# Antibody variants against a Macrococcus helix-turn-helix regulator

The target is a helix-turn-helix transcriptional regulator from Macrococcus.

Target sequence: MDLIKPPNLKLKQYMIEHDIKQKELAKVLGITQSLFSQKINENRSTFSLEEVRLLCAYLGLNMHEYFFEENVPKLGLKIKED

Starting antibody Fv, numbered sequentially along each chain: VH: QVQLVQSGAEVKKPGSSVKVSCKASGYTLTESLIHWVRQAPGQGLEWMGWIFAYNDLIQYNEKFKGRVTITADKSTSTAYMELSSLRSEDTAVYYCARHHDEPLYWGQGTTVTVSS VL: DIQMTQSPSSLSASVGDRVTITCKASQNRPRRRAWYQQKPGKAPKSLISSASSLQSGVPSRFSGSGSGTDFTLTISSLQPEDFATYFCQQDVKRLLTFGQGTKVEIK

In silico complex, binder last:
């Protein structure tokens, strides 16, 4: 059982896959890289709706898919049975 | 209806400049990154650069360094690409394109012909 | 610099044929990969995004796959409306790179 899900996992995976640095996206939002790190990790800060819209606009992402949809349906997802 | 509508065809002389417009309708220009891509007759697609009109972040293809200027006017929801010092090999169809939910959506294209 | 090499540059095929078009990137990095169809006088039309995701309204005979530096577009049974030019595209750090195109012709 995962007691704590990593915040913004789908965005983080996208950034790794596409070699997108936090500094680049911080610049898009007009914030420091430190504040970006706090927001993406939900460490006492979160992205506002406007910031979510800006990230999706810049990256060309579906906002619902990346920020409002649980990233669960994998083909062949293995769930340990009780 | 979401559209990118480009300015009409142009005939230019070598050494002159051309400025192509790309008007976004059905959405706000700052809602996406806008690319400029050209296609010479019988050739492939060549990326020229992009603009993020929200805060005027811009990137150019180094091939066009010093000759291309990409701008946006948020008040008219219009992006522009200006290419200077035109040569005959700049004869092409020029496209603007936007990302929306991952795929690129293309304007109809603007034919620019450079001839004496 | 990321370079894209698309092959073949043209091919002739009959209706019903299986057609495969290949793109090779110069670097082995997963990136946003897409395929476009272009008919004469028209802007490109998106077929596949994210290497294998079919766009809305695109027939299921189109499929995309890829690993490493190679990715492919397959048309499982060519139809008359599929005679067009096809381009691959890669997005690396917001830089778009296109293959040079593959013209698919009748016969």
């Amino acid at each position: 059982m995962d007691l704590i899900k990593p915040p913004n996992l789908k965005l983080k995976q996208y950034m790794i896959e596409h070699d997108i640095k936090q500094k680049e996206l911080a610049k898009v939002l007009g914030i420091t890289q430190s504040l970006f790190s706090q927001k993406i990790n939900e460490n006492r800060s979160t992205f506002s709706l406007e910031e979510v819209r800006l990230l999706c606009a810049y990256l060309g992402l579906n906002m619902h898919e990346y920020f409002f949809e649980e990233n669960v349906p994998k083909l062949g997802l293995k769930i340990k049975e009780d | 209806q979401v559209q990118l509508v480009q300015s009409g065809a142009e005939v230019k002389k070598p050494g002159s400049s051309v400025k192509v417009s790309c008007k976004a309708s059905g959405y706000t220009l700052t809602e996406s990154l806008i690319h400029w891509v050209r296609q010479a007759p019988g050739q492939g697609l060549e990326w020229m650069g992009w603009i993020f009109a929200y805060n005027d972040l811009i990137q150019y293809n180094e091939k066009f360094k010093g000759r291309v200027t990409i701008t946006a006017d948020k008040s008219t929801s219009t992006a522009y690409m200006e290419l200077s010092s035109l040569r005959s090999e700049d004869t092409a169809v020029y496209y603007c394109a936007r990302h929306h939910d991952e795929p690129l959506y293309w304007g109809q294209g603007t034919t620019v012909t450079v001839s004496s | 610099d990321i370079q894209m090499t698309q092959s073949p540059s043209s091919l002739s095929a009959s209706v019903g044929d299986r057609v495969t078009i290949t793109c090779k990137a110069s670097q082995n990095r997963p990136r946003r990969r897409a395929w476009y169809q272009q008919k004469p006088g028209k802007a490109p039309k998106s077929l596949i995004s994210s290497a294998s995701s079919l766009q809305s309204g695109v027939p299921s005979r189109f499929s995309g796959s890829g690993s490493g530096t190679d990715f492919t577009l397959t048309i499982s049974s060519l139809q008359p409306e599929d005679f067009a030019t096809y381009f691959c595209q890669q997005d690396v750090k917001r830089l778009l790179t296109f293959g040079q195109g593959t013209k698919v012709e009748i016969k």

Every structure and binding outcome here comes from computation rather than experiment.

## Light-chain loops and heavy-chain CDR2

The first variant carries light-chain R29→E, and predicted affinity is lower than for the parent sequence. This CDR1 arginine forms a salt bridge with target D19, whereas the glutamate variant cannot be placed with confidence. Putting a negative charge where a positive one meets an aspartate probably turns attraction into repulsion.

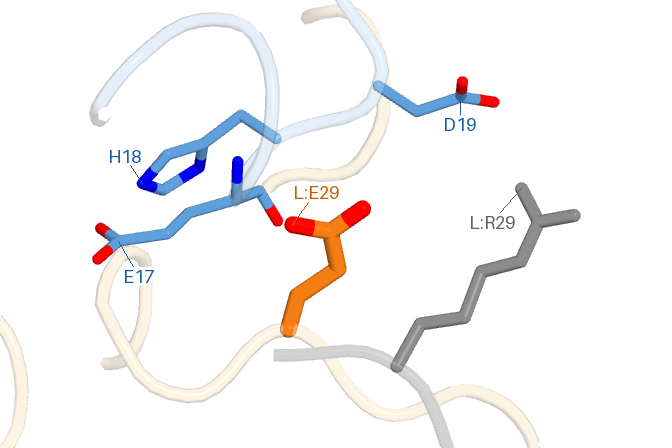
Light-chain R29→E, laid onto the parent pose near target E17, H18 and D19, with the old side chain gray, the new one orange and target residues blue. In every panel, a dashed line is a polar contact in that particular model; the text counts only contacts that most of the models share.

With heavy-chain N55→Q / light-chain R31→K, predicted binding is essentially unchanged. In heavy-chain CDR2, N55 hydrogen-bonds to the backbone of target V28, while the longer glutamine simply rests against that residue. Light-chain R31 only grazes target E17 and H18, and lysine grazes E17. These conservative exchanges seem tolerated together, but the parent sequence stays.

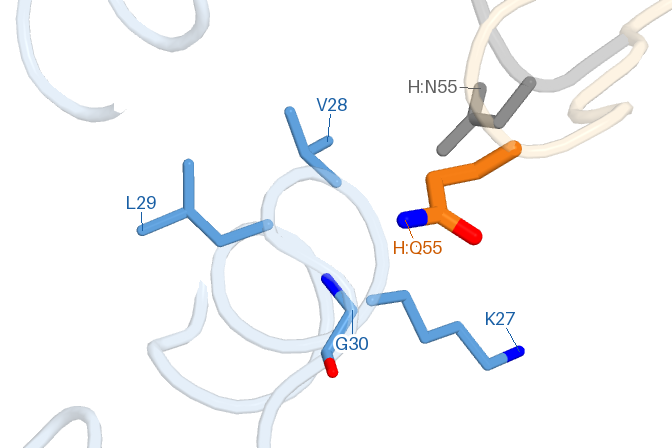
Heavy-chain N55→Q beside target K27, V28, L29 and G30.

Light-chain R31→N / R94→K makes predicted binding weaker. While R31 is peripheral, R94 in CDR3 lies against target I20 and Y58 and forms a salt bridge with E24. The variant has no reliable pose. The richer contacts of R94 make its replacement the likelier cause, though this pair cannot separate the two mutations.

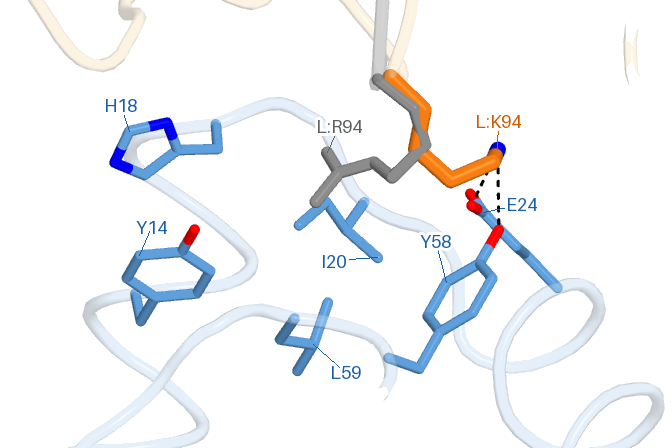
Light-chain R94→K with target Y14, H18, I20, E24, Y58 and L59.

Combining heavy-chain F52→A / light-chain R94→K lowers predicted affinity sharply. In the parent sequence, the CDR2 phenylalanine covers target V28, A57 and Y58, a nonpolar patch that alanine is probably too small to fill in that pose. The arginine is also gone and the variant's placement is uncertain, so neither mutation can be blamed alone.

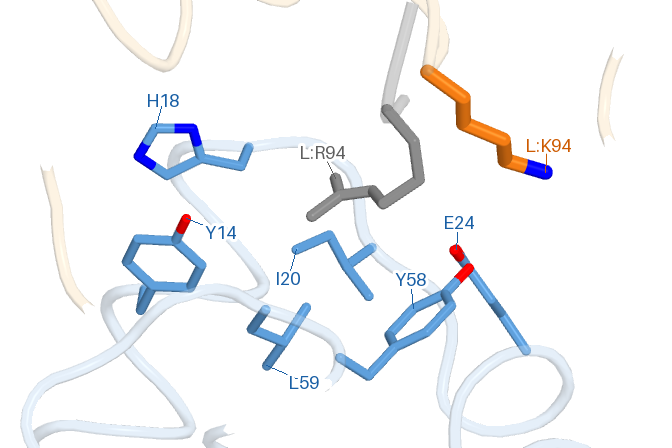
Light-chain R94→K, laid onto the parent pose among target Y14, H18, I20, E24, Y58 and L59.

Predicted binding is also much weaker with heavy-chain F52→H alone, and again no dependable pose emerges. Histidine keeps a ring but is smaller and more polar than phenylalanine. It may be a poor match for target V28, A57 and Y58 as the antibody currently sits.

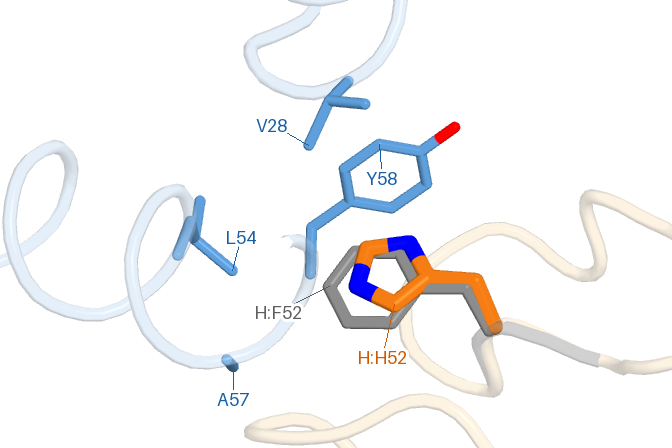
Heavy-chain F52→H, laid onto the parent pose near target V28, L54, A57 and Y58.

## Around target H18 and G60

Light-chain R32→K leaves predicted affinity about level. The CDR1 arginine hydrogen-bonds to target Y14 and the backbone of L59. The lysine instead sits against target H18 and makes a backbone hydrogen bond with it, while light-chain R94 picks up contact with target L59. The new contacts apparently offset the old, and the mutation is not kept.

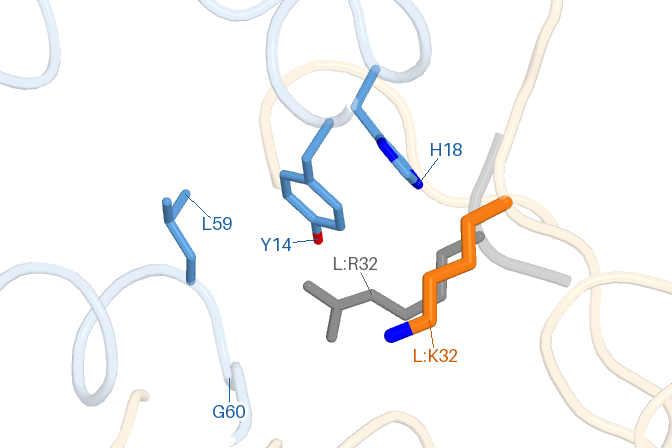
Light-chain R32→K near target Y14, H18, L59 and G60.

The modelled interface neither improves nor deteriorates appreciably with light-chain D91→V. Both side chains at this CDR3 position merely brush target H18. Nearby, light-chain R94 gives up target I20 and the E24 salt bridge for a hydrogen bond to the L59 backbone, suggesting that it has more than one workable arrangement. The parent sequence is retained.

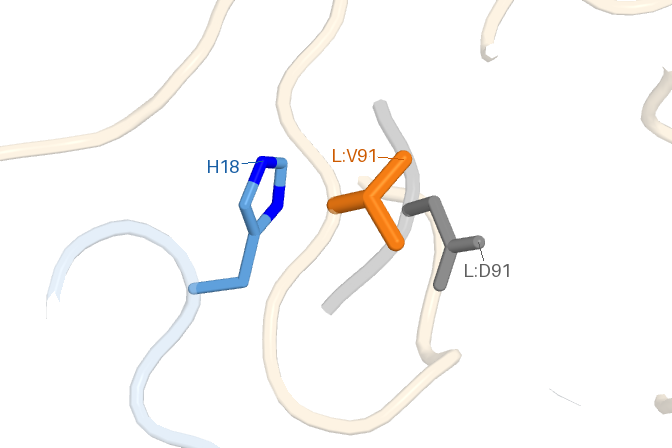
Light-chain D91→V beside target H18.

For heavy-chain D101→G, predicted binding stays much the same. The CDR3 aspartate touches and hydrogen-bonds to target N62, whereas glycine makes a backbone-to-backbone hydrogen bond with target G60. The aspartate side chain therefore seems to add little on balance. This variant is also set aside.

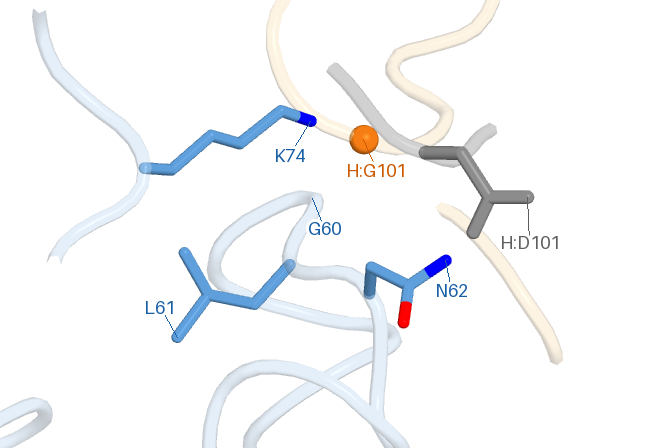
Heavy-chain D101→G with target G60, L61, N62 and K74.

## The helical face at target L54 and Y58

Heavy-chain Y54→S increases predicted affinity. The CDR2 tyrosine leans on target L54, which serine hardly reaches. Elsewhere, heavy-chain E102 gains contact with target L61 and a hydrogen bond to Y66, while light-chain K93 loses its salt bridge with target D19. Removing a bulky ring may let heavy-chain CDR3 settle more favorably. This variant becomes the parent sequence.

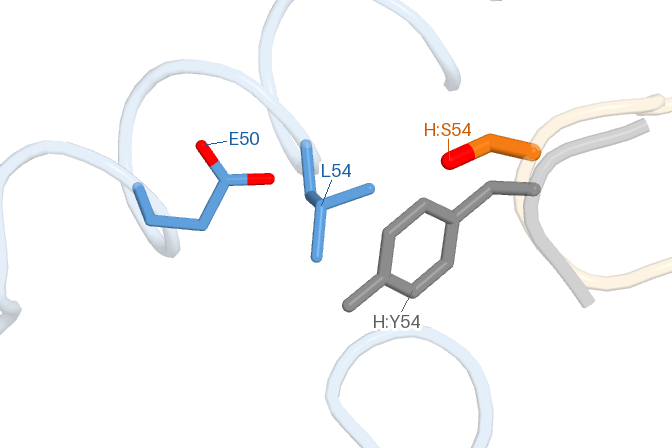
Heavy-chain Y54→S near target E50 and L54.

On this background, light-chain R94→K alone gives lower predicted affinity. The arginine contacts target I20, E24 and Y58, with a salt bridge to E24 and a hydrogen bond to the H18 backbone. Lysine lies against target Y58 and L59 and bonds to the L59 backbone. Since the charge is preserved, the loss probably reflects arginine's longer reach and its broad guanidinium group, which can donate hydrogen bonds in several directions.

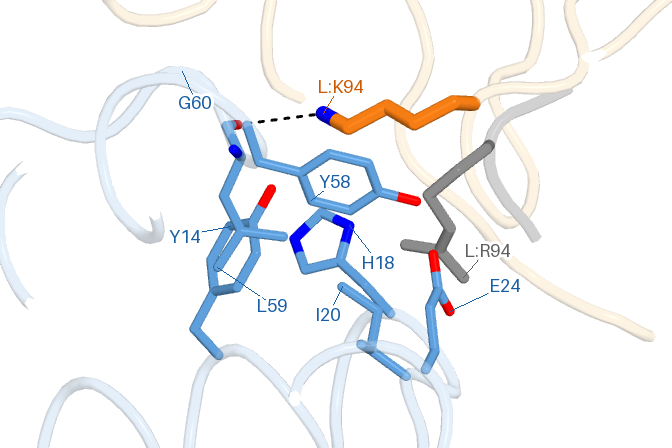
Light-chain R94→K among target Y14, H18, I20, E24, Y58, L59 and G60.

The modelled interface deteriorates with heavy-chain L57→Y. Tyrosine keeps this CDR2 leucine's contacts with target K27 and V28 and adds Y58, and light-chain K93 regains its salt bridge with target D19. However, heavy-chain N55 loses its hydrogen bond to the target V28 backbone, and heavy-chain E102 leaves target L61. The larger ring may displace its neighbors, although the mixed changes do not clearly explain the result.

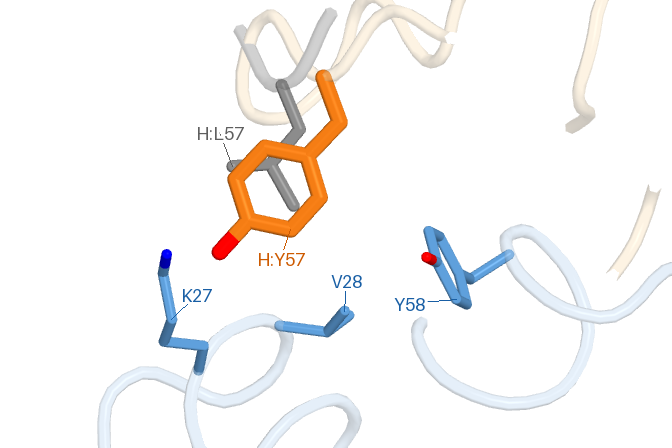
Heavy-chain L57→Y with target K27, V28 and Y58.

## Heavy-chain CDR3 and the light-chain contacts

Heavy-chain F52→T / D101→E makes predicted binding much stronger. The pose shifts, and threonine touches only target L54 where phenylalanine spanned V28, L54, A57 and Y58. E101 keeps the backbone hydrogen bond to target G60 that D101 makes in the parent sequence, but trades N62 for contact with Y14 and L61 and a hydrogen bond to Y66. It does so despite approaching the like-charged target E65. Heavy-chain E102 now lies against target Y14 and hydrogen-bonds to it.

Glutamate's extra length may help CDR3 reach the tyrosines while the smaller residue at heavy-chain 52 permits the shift. That would make the earlier losses at this position specific to their setting, but neither mutation is tested alone. Both enter the parent sequence.

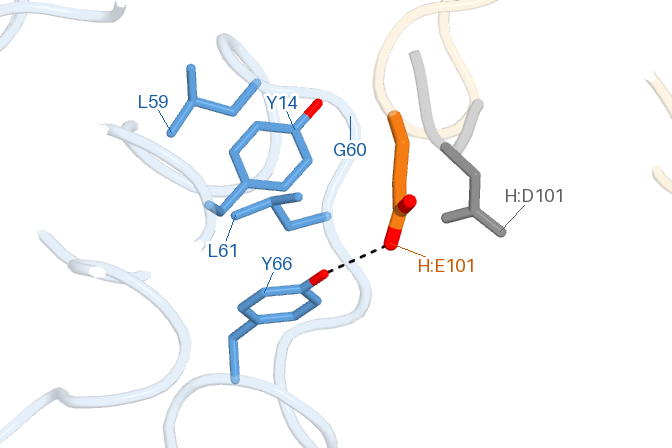
Heavy-chain D101→E near target Y14, L59, G60, L61 and Y66, with the old binder laid onto the new pose.

Predicted affinity decreases steeply with light-chain S50→N / R94→K. The CDR2 serine hydrogen-bonds to target H18, which asparagine only skims. R94 now bonds to the backbone of target Y58 and L59, whereas lysine just rests against Y58. Heavy-chain E101 also loses its contacts with target Y14 and Y66. The disturbance seems to spread across the interface, and each mutation's share is unknown.

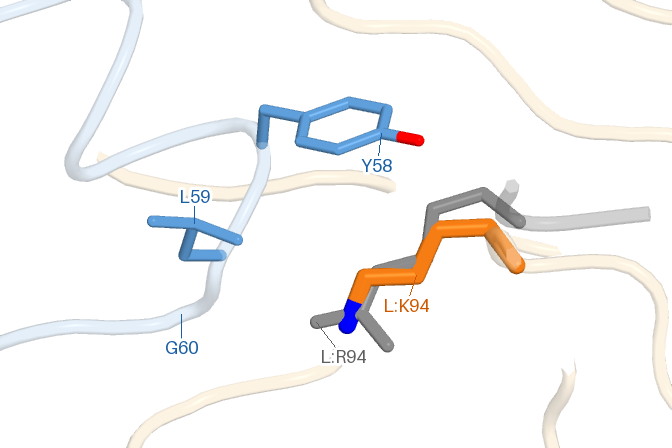
Light-chain R94→K beside target Y58, L59 and G60.

## Target R53 and the Y58–L59 backbone

With heavy-chain E31→Y, predicted affinity is far lower. In the parent sequence, this CDR1 glutamate lies against target R53 and forms a salt bridge with it. Tyrosine contacts target E50 instead, and the antibody adopts a different pose. The charge pair probably helps fix the orientation in a way a neutral ring cannot.

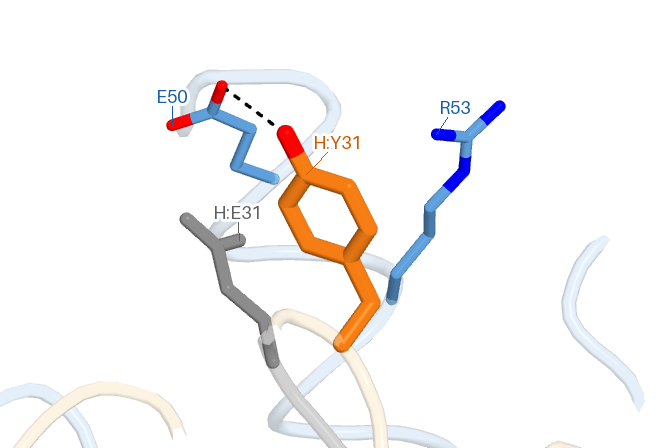
Heavy-chain E31→Y near target E50 and R53, with the old binder laid onto the new pose.

Applied alone to the current parent sequence, light-chain R94→K makes the modelled interface deteriorate greatly. Lysine keeps the contact and backbone hydrogen bond with target Y58 but loses the bond to L59. Heavy-chain E101 leaves target Y14 and Y66 for N62. Arginine's ability to bridge neighboring backbone carbonyls may thus steady the position of heavy-chain CDR3 as well.

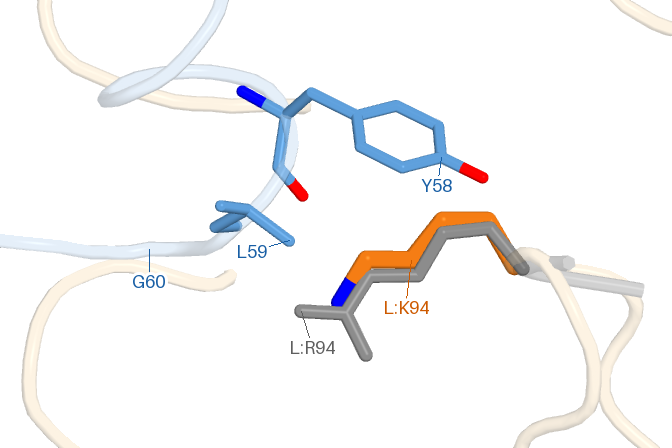
Light-chain R94→K with target Y58, L59 and G60.

Heavy-chain E31→Y / S54→Y yields much weaker predicted binding. Y31 touches target R53 and hydrogen-bonds to E50, but the salt bridge is gone. Y54 reaches target L54, where serine has no steady contact. The pose shifts, and heavy-chain E101 loses target Y14 and its backbone bond to G60. Because E31→Y is very costly by itself, any added penalty from the restored tyrosine is unclear.

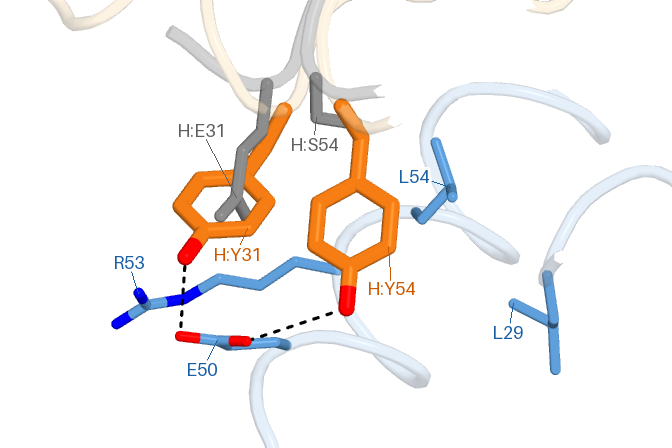
Heavy-chain E31→Y / S54→Y near target L29, E50, R53 and L54, with the old binder laid onto the new pose.

## The interface as a whole

The best design carries heavy-chain F52→T / Y54→S / D101→E and an unchanged light chain. Its predicted affinity is much higher than that of the starting antibody, and its modelled interface is moderately confident.

Final sequence: VH: QVQLVQSGAEVKKPGSSVKVSCKASGYTLTESLIHWVRQAPGQGLEWMGWITASNDLIQYNEKFKGRVTITADKSTSTAYMELSSLRSEDTAVYYCARHHEEPLYWGQGTTVTVSS VL: DIQMTQSPSSLSASVGDRVTITCKASQNRPRRRAWYQQKPGKAPKSLISSASSLQSGVPSRFSGSGSGTDFTLTISSLQPEDFATYFCQQDVKRLLTFGQGTKVEIK

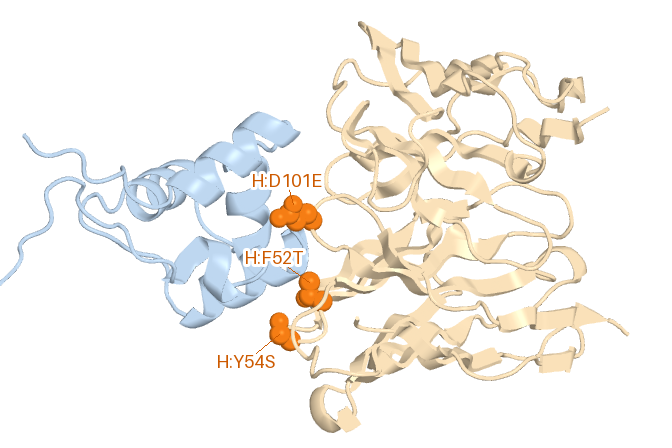
The final complex, with the target pale blue, the binder pale orange and side chains that differ from the start as orange spheres.

Against this target, the predictions favor charged and hydrogen-bonding anchors around Y58, which is covered by heavy-chain L33 and W50 and light-chain R94. That arginine, bonded to the target Y58 and L59 backbone, is the best-supported requirement. Heavy-chain 31 favors an acid facing target R53, and light-chain 29 a base facing target D19. Glutamates at heavy-chain 101 and 102 engage the region of target Y14 and Y66, and light-chain S50 supplies a small hydrogen-bonding partner for target H18.

In heavy-chain CDR2, the predictions favor serine at 54, and threonine at 52 when accompanied by E101. They disfavor tyrosine at heavy-chain 31, 54 or 57, histidine at heavy-chain 52 in the starting pose, an acid at light-chain 29, and lysine at light-chain 94, however conservative that exchange looks.